Imagine a protein surface where greasy and charged groups sit side by side. Proline, tryptophan, phenylalanine and methionine side chains favor nonpolar partners, while nearby lysines, an arginine and acidic residues favor polar or oppositely charged ones. Exposed backbone groups also look for hydrogen bonds. A binder has to satisfy all of these at once.

The target is a pyridoxamine 5'-phosphate oxidase N-terminal domain-containing protein from an unclassified Acidobacteriota bacterium. Every structure and outcome here is a model's prediction: plausible, but not tested by measurement.

Target sequence: MSDLEDASYTDMPKEKQRAKKPQASRPHMPGYGIDEDRKGLLRWAWAVDLLSKTRNYFFTTVRSDGRPHVMPVWGVWMGDRFYFGTGRKSVKARNLAVNANCVLCPGGADKAVILEGTAAKVTDKSILKKFAAAYLKKYKFDITTMNEPVYSIRPRVVYGQIEKSYVKTATRWTF

The binder is a 74-residue miniprotein.

Starting binder sequence: SELNADMTEEELEEWIEEMFPLLKELMGDEELYEEYLEEMYAKLKAGAVTVQSLFMAGYEFYKEHGMEEDFPYF

Modelled complex:
């Protein structure tokens, strides 16, 4: 009898670094006419492509008094989350020290991705090296020269839509 | 758009506006933006035009004006 269970015991956990795929559904927006069937749901790969290819992102944090703060950031999508650097004295960094909740939106006109998640400082040296290399390739800038913290944003829920076909394409991904 | 050391000031300004399309609006002060451009033009004159040098010069400019908290993209 072949032991298929032994074939599953490779030293490399399947999908560990790539995380499970988020579940796609319709956003809960009654009265907006959003299609209820699954035809037209955007694929998660569509969102990752937009998150990866976009150069400028709006990044939203929450001030200690609850007011929002929005600033553009540069960053890279790597694996299952977004990475960016910022000055330790920035409003972004101060807000994140008190409240890790944040929103990231690629800049753009007709296609929208809205990533809601939590930010955390990155301390893993291997991840920092990969980030710096990807950032240099994308922006032609060695971010390590800034000597400032790097954050990851782990998505919790992401929304996607295409303006011209909003009711057909509106999609919500949960993690 | 490639940066190169022999571009004109006008070409550099166009490059900056293409690469950092929100920068002028986020500064919200035309005199401050003009000062920023003059710092970048100095880099052009010195033959030091790279994304690295322009970004670093921009960050130093913000720090000199007490604006490091608001430096865009970073």

Two binder regions make most of the starting contacts. On helix 4, Val51, Gln52, Phe55, Met56 and Tyr59 face target residues including Trp74, Lys140, Phe141 and Met146. In the C-terminal loop, Glu69 pairs with target Arg94, Pro72 meets the target's own Pro72, Tyr73 lies along target Pro72 and Trp74, and Phe74 sits among Gly85, Thr86, Gly87, Ile143, Met146 and Glu148.

The first variant carries Gln52Ser/Pro72Gln. It is predicted to diminish binding greatly, so the starting design stays the best design so far. Gln52 lies against target Phe141 and its side chain hydrogen-bonds to Thr145 and the backbone of Asp142; binder Pro72 touches target Pro72. The model no longer places the altered binder reliably, so its new contacts cannot be read. Serine's shorter side chain probably struggles to replace glutamine's contacts, but the two mutations are not separated.

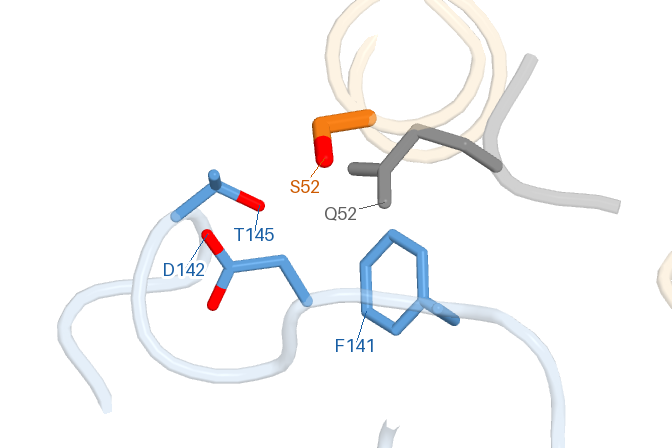
Close-up of the binder mutation Gln52Ser, with the old side chain in gray, the new one in orange, and target Phe141, Asp142 and Thr145 in blue. Only one of the repeated predictions is pictured each time, with dashes for its possible hydrogen bonds; the text counts only contacts that most of the models share.

Next comes Phe20Trp/Tyr73Val, a poorer predicted binder than the best design so far, which is kept. Phe20, in a loop, has no steady target contact beforehand. Tyr73 covers target Pro72 and Trp74 and shares backbone hydrogen bonds with both. The variant has no dependable predicted placement. Valine is smaller and lacks an aromatic ring, so it likely covers this surface less well, though Phe20Trp may contribute.

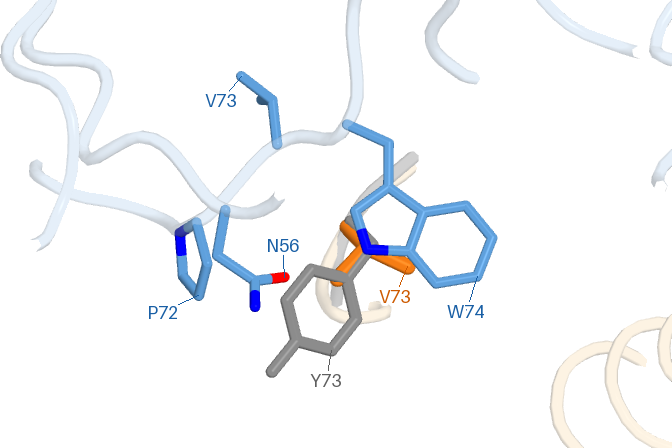
Close-up of the binder mutation Tyr73Val, with target Asn56, Pro72, Val73 and Trp74.

Tyr41Phe/Tyr59Arg changes helices 3 and 4. The modelled interaction gets weaker, and the variant is set aside. Tyr41 makes no steady target contact, whereas Tyr59 rests against target Met146. Again, the binder's position is too uncertain to read new contacts. A charged arginine is probably a less natural partner for nonpolar methionine than tyrosine is.

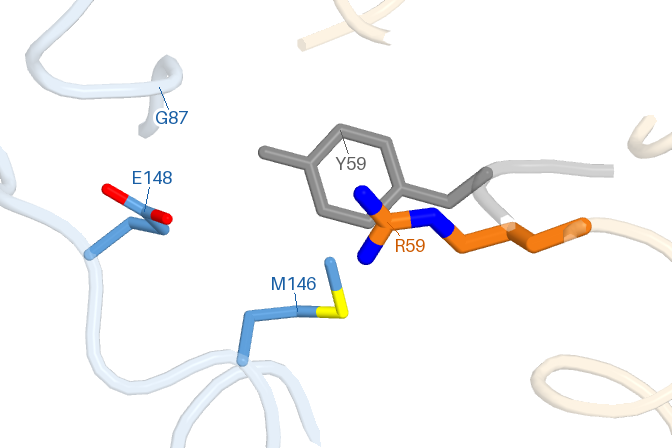
Close-up of the binder mutation Tyr59Arg, with target Gly87, Met146 and Glu148.

The variant Leu3Glu/Tyr73Phe returns to the C-terminal loop and also alters the N-terminal one. It is predicted to boost binding and becomes the best design so far. Phe73 keeps tyrosine's packing against target Pro72 and Trp74, along with both backbone hydrogen bonds. Glu3 gains only a light touch on target Leu136. Losing the hydroxyl may suit the nonpolar surroundings of residue 73, but the contacts do not show which mutation helps.

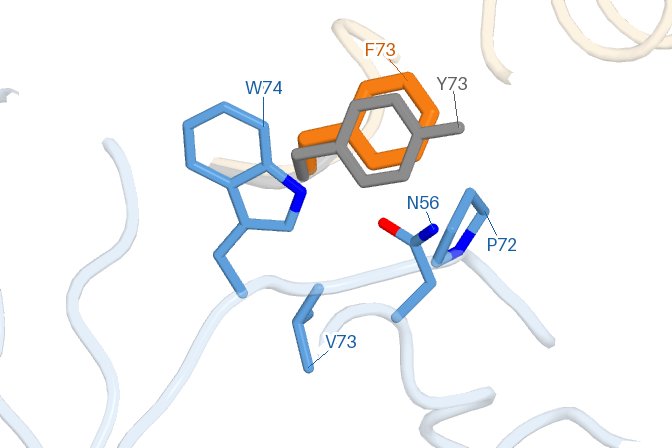
Close-up of the binder mutation Tyr73Phe, with target Asn56, Pro72, Val73 and Trp74.

From that design, Asn4Asp/Phe73Met is predicted to destabilize the complex, and the parent is retained. Met73 preserves the backbone hydrogen bonds and the contact with target Trp74, but loses the packing against target Pro72. Asp4 loses Asn4's faint contacts with Leu136, Lys140, Phe141 and Asp142. Methionine's lack of an aromatic ring may explain part of the weaker fit at position 73.

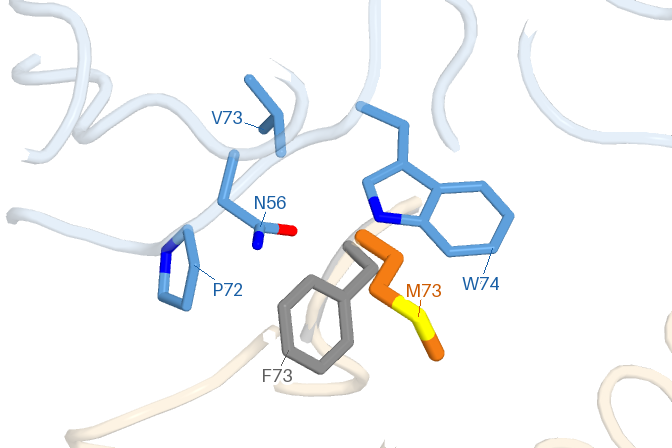
Close-up of the binder mutation Phe73Met, with target Asn56, Pro72, Val73 and Trp74.

Glu3Ile/Pro72Ile puts isoleucine in both terminal loops. This is a much poorer predicted binder, and it is not carried forward. Beforehand, Glu3 has only a slight contact with target Leu136, while binder Pro72 lies against target Pro72. The model finds no trustworthy placement for the variant. Isoleucine is nonpolar too, so polarity alone cannot account for the result, and the contacts leave the cause open.

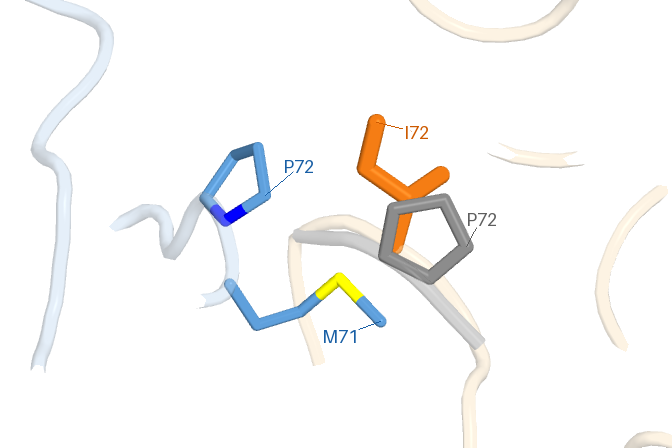
Close-up of the binder mutation Pro72Ile, with target Met71 and Pro72.

Now consider Leu22Gly/Tyr41Phe, in a loop and on helix 3. The modelled interaction gets much stronger, making this the best design so far. Leu22 touches target Pro72, and Gly22 gives that contact up; residue 41 has no steady contact before or after. Nearby, Phe20 gains packing against target Trp74. Glycine's small size may let the loop settle differently, but the two mutations remain unseparated.

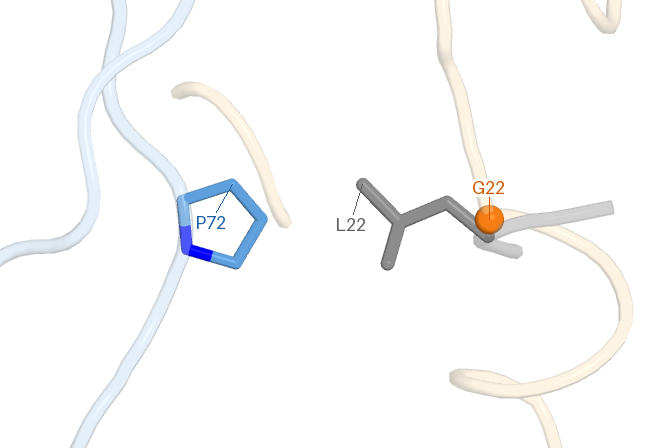
Close-up of the binder mutation Leu22Gly, with target Pro72.

Pro21Gly/Phe73Tyr places a second glycine in the same loop and restores the starting residue at position 73. It is predicted to diminish binding sharply, so the best design so far is unchanged. Gly21 loses Pro21's contact with target Asn56. Tyr73 retains Phe73's packing and backbone hydrogen bonds. Glycine has no side chain with which to replace proline's contact, a likely but perhaps incomplete reason for the drop.

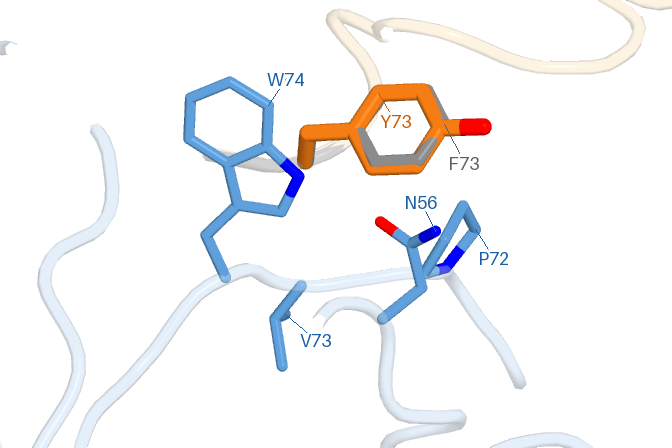
Close-up of the binder mutation Phe73Tyr, with target Asn56, Pro72, Val73 and Trp74.

With Glu34Lys/Val49Pro, a helix 3 charge is reversed and a loop valine becomes proline. Predicted binding is essentially unchanged, and the parent remains the best design so far. Neither position has a steady target contact before or after mutation. That fits the flat outcome, although two small opposing effects could also cancel.

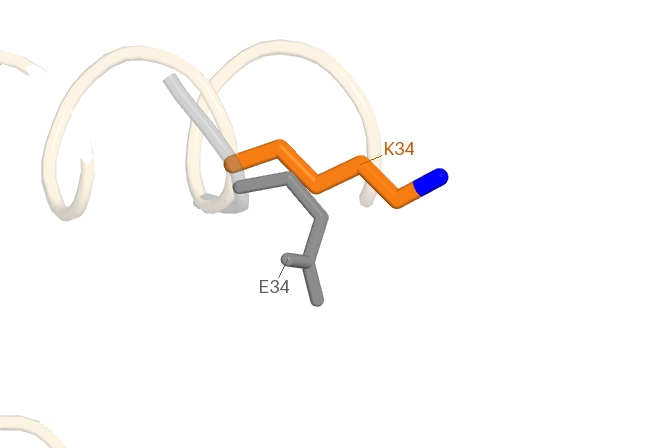
Close-up of the binder mutation Glu34Lys, with no target residue close enough to be drawn.

Glu3Leu/Glu13Lys restores the starting leucine at position 3 and reverses a charge on helix 1. The variant is predicted to stabilize the complex and becomes the best design so far. Neither residue steadily touches the target in either version. Elsewhere, Met19 gains packing against target Trp74, while Phe55 loses contact with Met146 and Met56 loses contact with Phe141. These mixed changes do not explain the improvement.

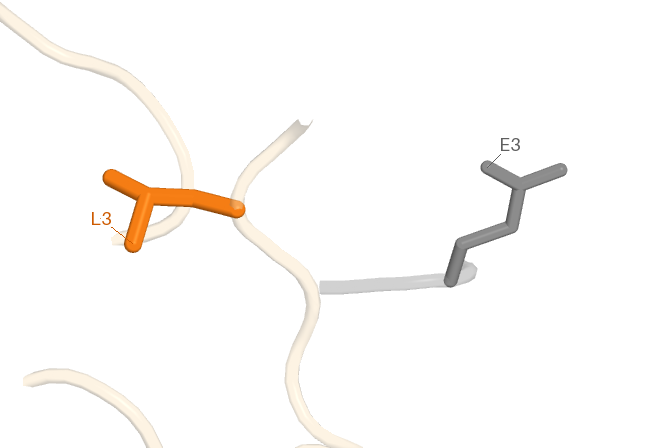
Close-up of the binder mutation Glu3Leu, with the old binder laid onto the new pose and no target residue close enough to be drawn.

Building on it, Phe55Lys/Asp70Gly affects helix 4 and the C-terminal loop. It is predicted to bind about as well as its parent, so it does not replace it. Lys55 still lies against target Trp74 and Phe141, perhaps through the nonpolar part of its long chain. Gly70 loses a faint touch on Val91 but keeps one on Met71. Phe73 loses its backbone hydrogen bond with Trp74, while Tyr59 gains a hydrogen bond to Glu148.

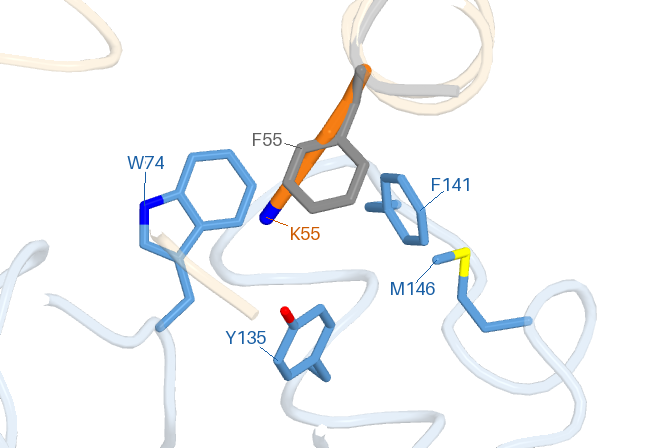
Close-up of the binder mutation Phe55Lys, with target Trp74, Tyr135, Phe141 and Met146.

The pair Pro72Met/Phe73Ile replaces two neighbors in the C-terminal loop. The modelled interaction gets far weaker, and the variant is dropped. Binder Pro72 contacts target Met71 and Pro72; Phe73 covers target Pro72 and Trp74 and makes backbone hydrogen bonds with both. The altered binder cannot be placed with confidence. Isoleucine lacks phenylalanine's ring, which may hurt at position 73, but Pro72Met is an equally open suspect.

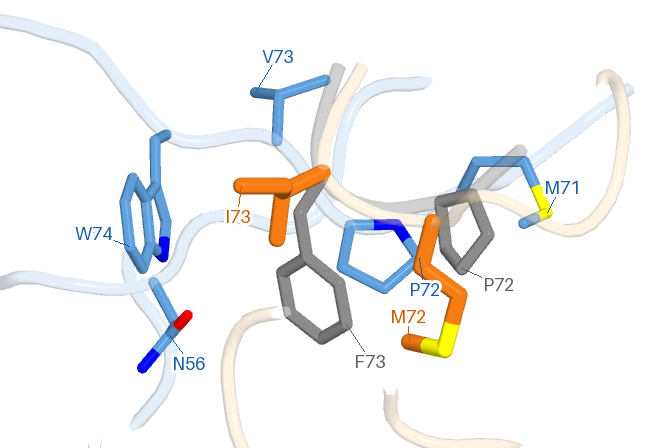
Close-up of the binder mutations Phe73Ile and Pro72Met, with target Asn56, Met71, Pro72, Val73 and Trp74.

Met56Asp/Glu69Phe exchanges a nonpolar residue for an acidic one and an acidic residue for a nonpolar one. It is a far poorer predicted binder, so the best design so far stands. Phe69 loses the salt bridge with target Arg94, the backbone hydrogen bond with Val91, and packing against Ser90 and Val91. Asp56 trades contact with Met146 for a hydrogen bond to Thr145. Phenylalanine has no charge to pair with arginine, a likely part of the loss.

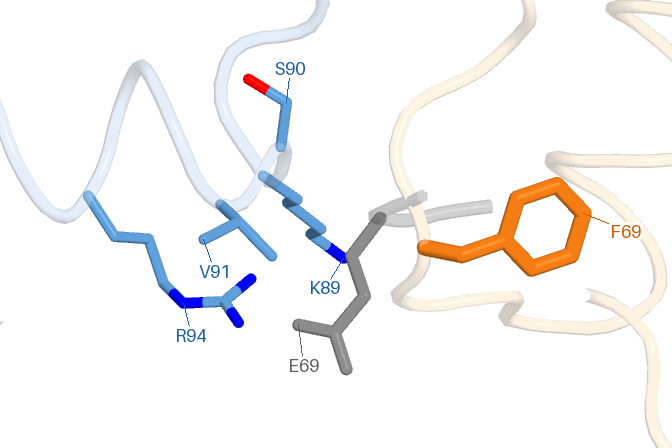
Close-up of the binder mutation Glu69Phe, with target Lys89, Ser90, Val91 and Arg94.

In Met19Ile/Phe55Ile, both replacements are nonpolar. The variant is predicted to diminish binding, and it is not kept. Yet Ile19 still touches target Trp74, and Ile55 still touches Trp74 and Phe141. Val51 and Met56 even gain contacts with Lys140 and Phe141, while binder Pro72 loses its contact with target Pro72. The contact changes point both ways and do not settle the cause.

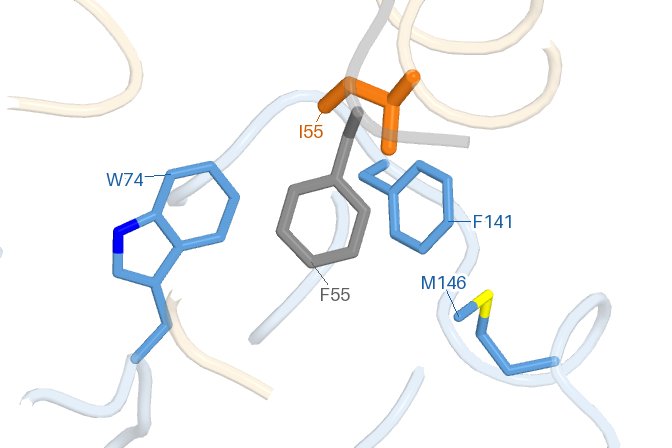
Close-up of the binder mutation Phe55Ile, with target Trp74, Phe141 and Met146.

Phe55Trp/Tyr59Trp enlarges two aromatic residues on helix 4. It is predicted to destabilize the complex strongly, leaving the best design so far in place. Trp55 retains contact with target Trp74 and Phe141, Trp59 retains contact with Met146, and Met56 gains contact with Phe141. Lost contacts therefore do not explain the decline. The extra bulk might fit poorly, but that is only a possibility.

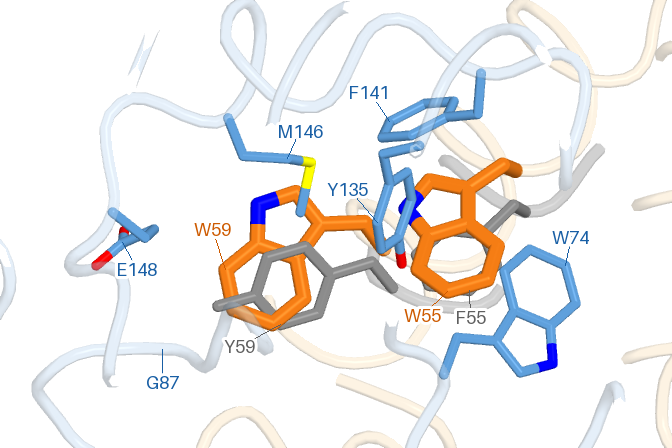
Close-up of the binder mutations Phe55Trp and Tyr59Trp, with target Trp74, Gly87, Tyr135, Phe141, Met146 and Glu148.

Pro72Tyr/Phe74Gln again alters the end of the chain. The predicted interaction is much weaker, and the parent is retained. Gln74 loses Phe74's broad packing and its backbone hydrogen bonds to target Thr86 and Lys92. In return, its side chain hydrogen-bonds to the backbone of Gly87, and its own backbone to Tyr135. Polar glutamine is probably a poor substitute for phenylalanine's nonpolar coverage. Tyr72 still touches target Pro72 but loses Met71.

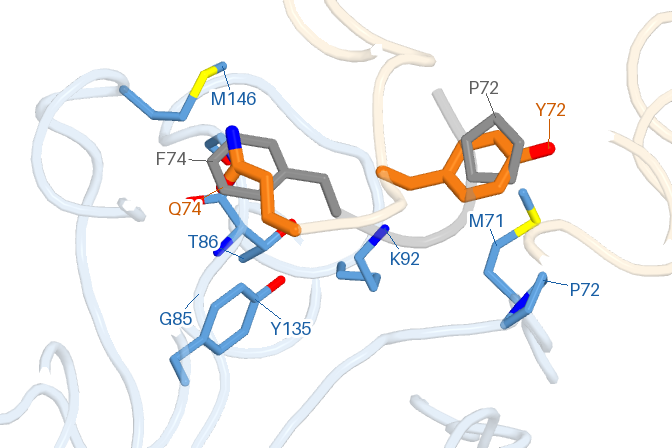
Close-up of the binder mutations Phe74Gln and Pro72Tyr, with target Met71, Pro72, Gly85, Thr86, Gly87, Lys92, Tyr135 and Met146.

The overall best is therefore the Glu3Leu/Glu13Lys variant. Relative to the start it carries Glu13Lys, Leu22Gly, Tyr41Phe and Tyr73Phe, with Leu3 restored, and it is a far better predicted binder.

Final binder sequence: SELNADMTEEELKEWIEEMFPGLKELMGDEELYEEYLEEMFAKLKAGAVTVQSLFMAGYEFYKEHGMEEDFPFF

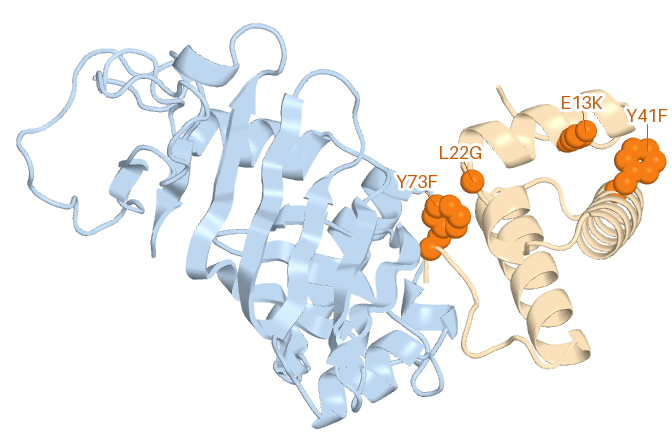
The whole final complex, with the target in pale blue, the binder in pale orange, and the side chains that differ from the start as orange spheres.

What does this target want from a binder? The predictions favor a C-terminal loop that covers target Pro72 and Trp74 and reaches the pocket around Gly87 and Met146. Keep proline at binder position 72: glutamine, isoleucine, methionine and tyrosine all appear in much weaker variants, though always with a second mutation. At 73, phenylalanine is the best-supported choice; valine, methionine and isoleucine accompany losses, and the comparison with tyrosine is never isolated. At 74, favor a large nonpolar aromatic residue over glutamine. At 69, keep an acidic residue to face target Arg94.

On helix 4, the predictions favor glutamine at 52 for its mixed packing and hydrogen bonding, and a nonpolar residue such as methionine at 56. Tyrosine at 59 is safer than arginine or tryptophan. Position 55 is subtler: phenylalanine works, lysine appears tolerable, and isoleucine and tryptophan occur in weaker variants, so neither greasiness nor aromaticity is a sufficient rule. In the loop after helix 1, glycine at 22 and proline at 21 look favorable, but their individual effects are unproven.

Above all, avoid judging a mutation by contacts alone. Some variants keep nearly all of theirs and still score as poorer predicted binders, and mutations far from the target can accompany gains. Where two changes arrive together, test each separately before turning the result into a rule.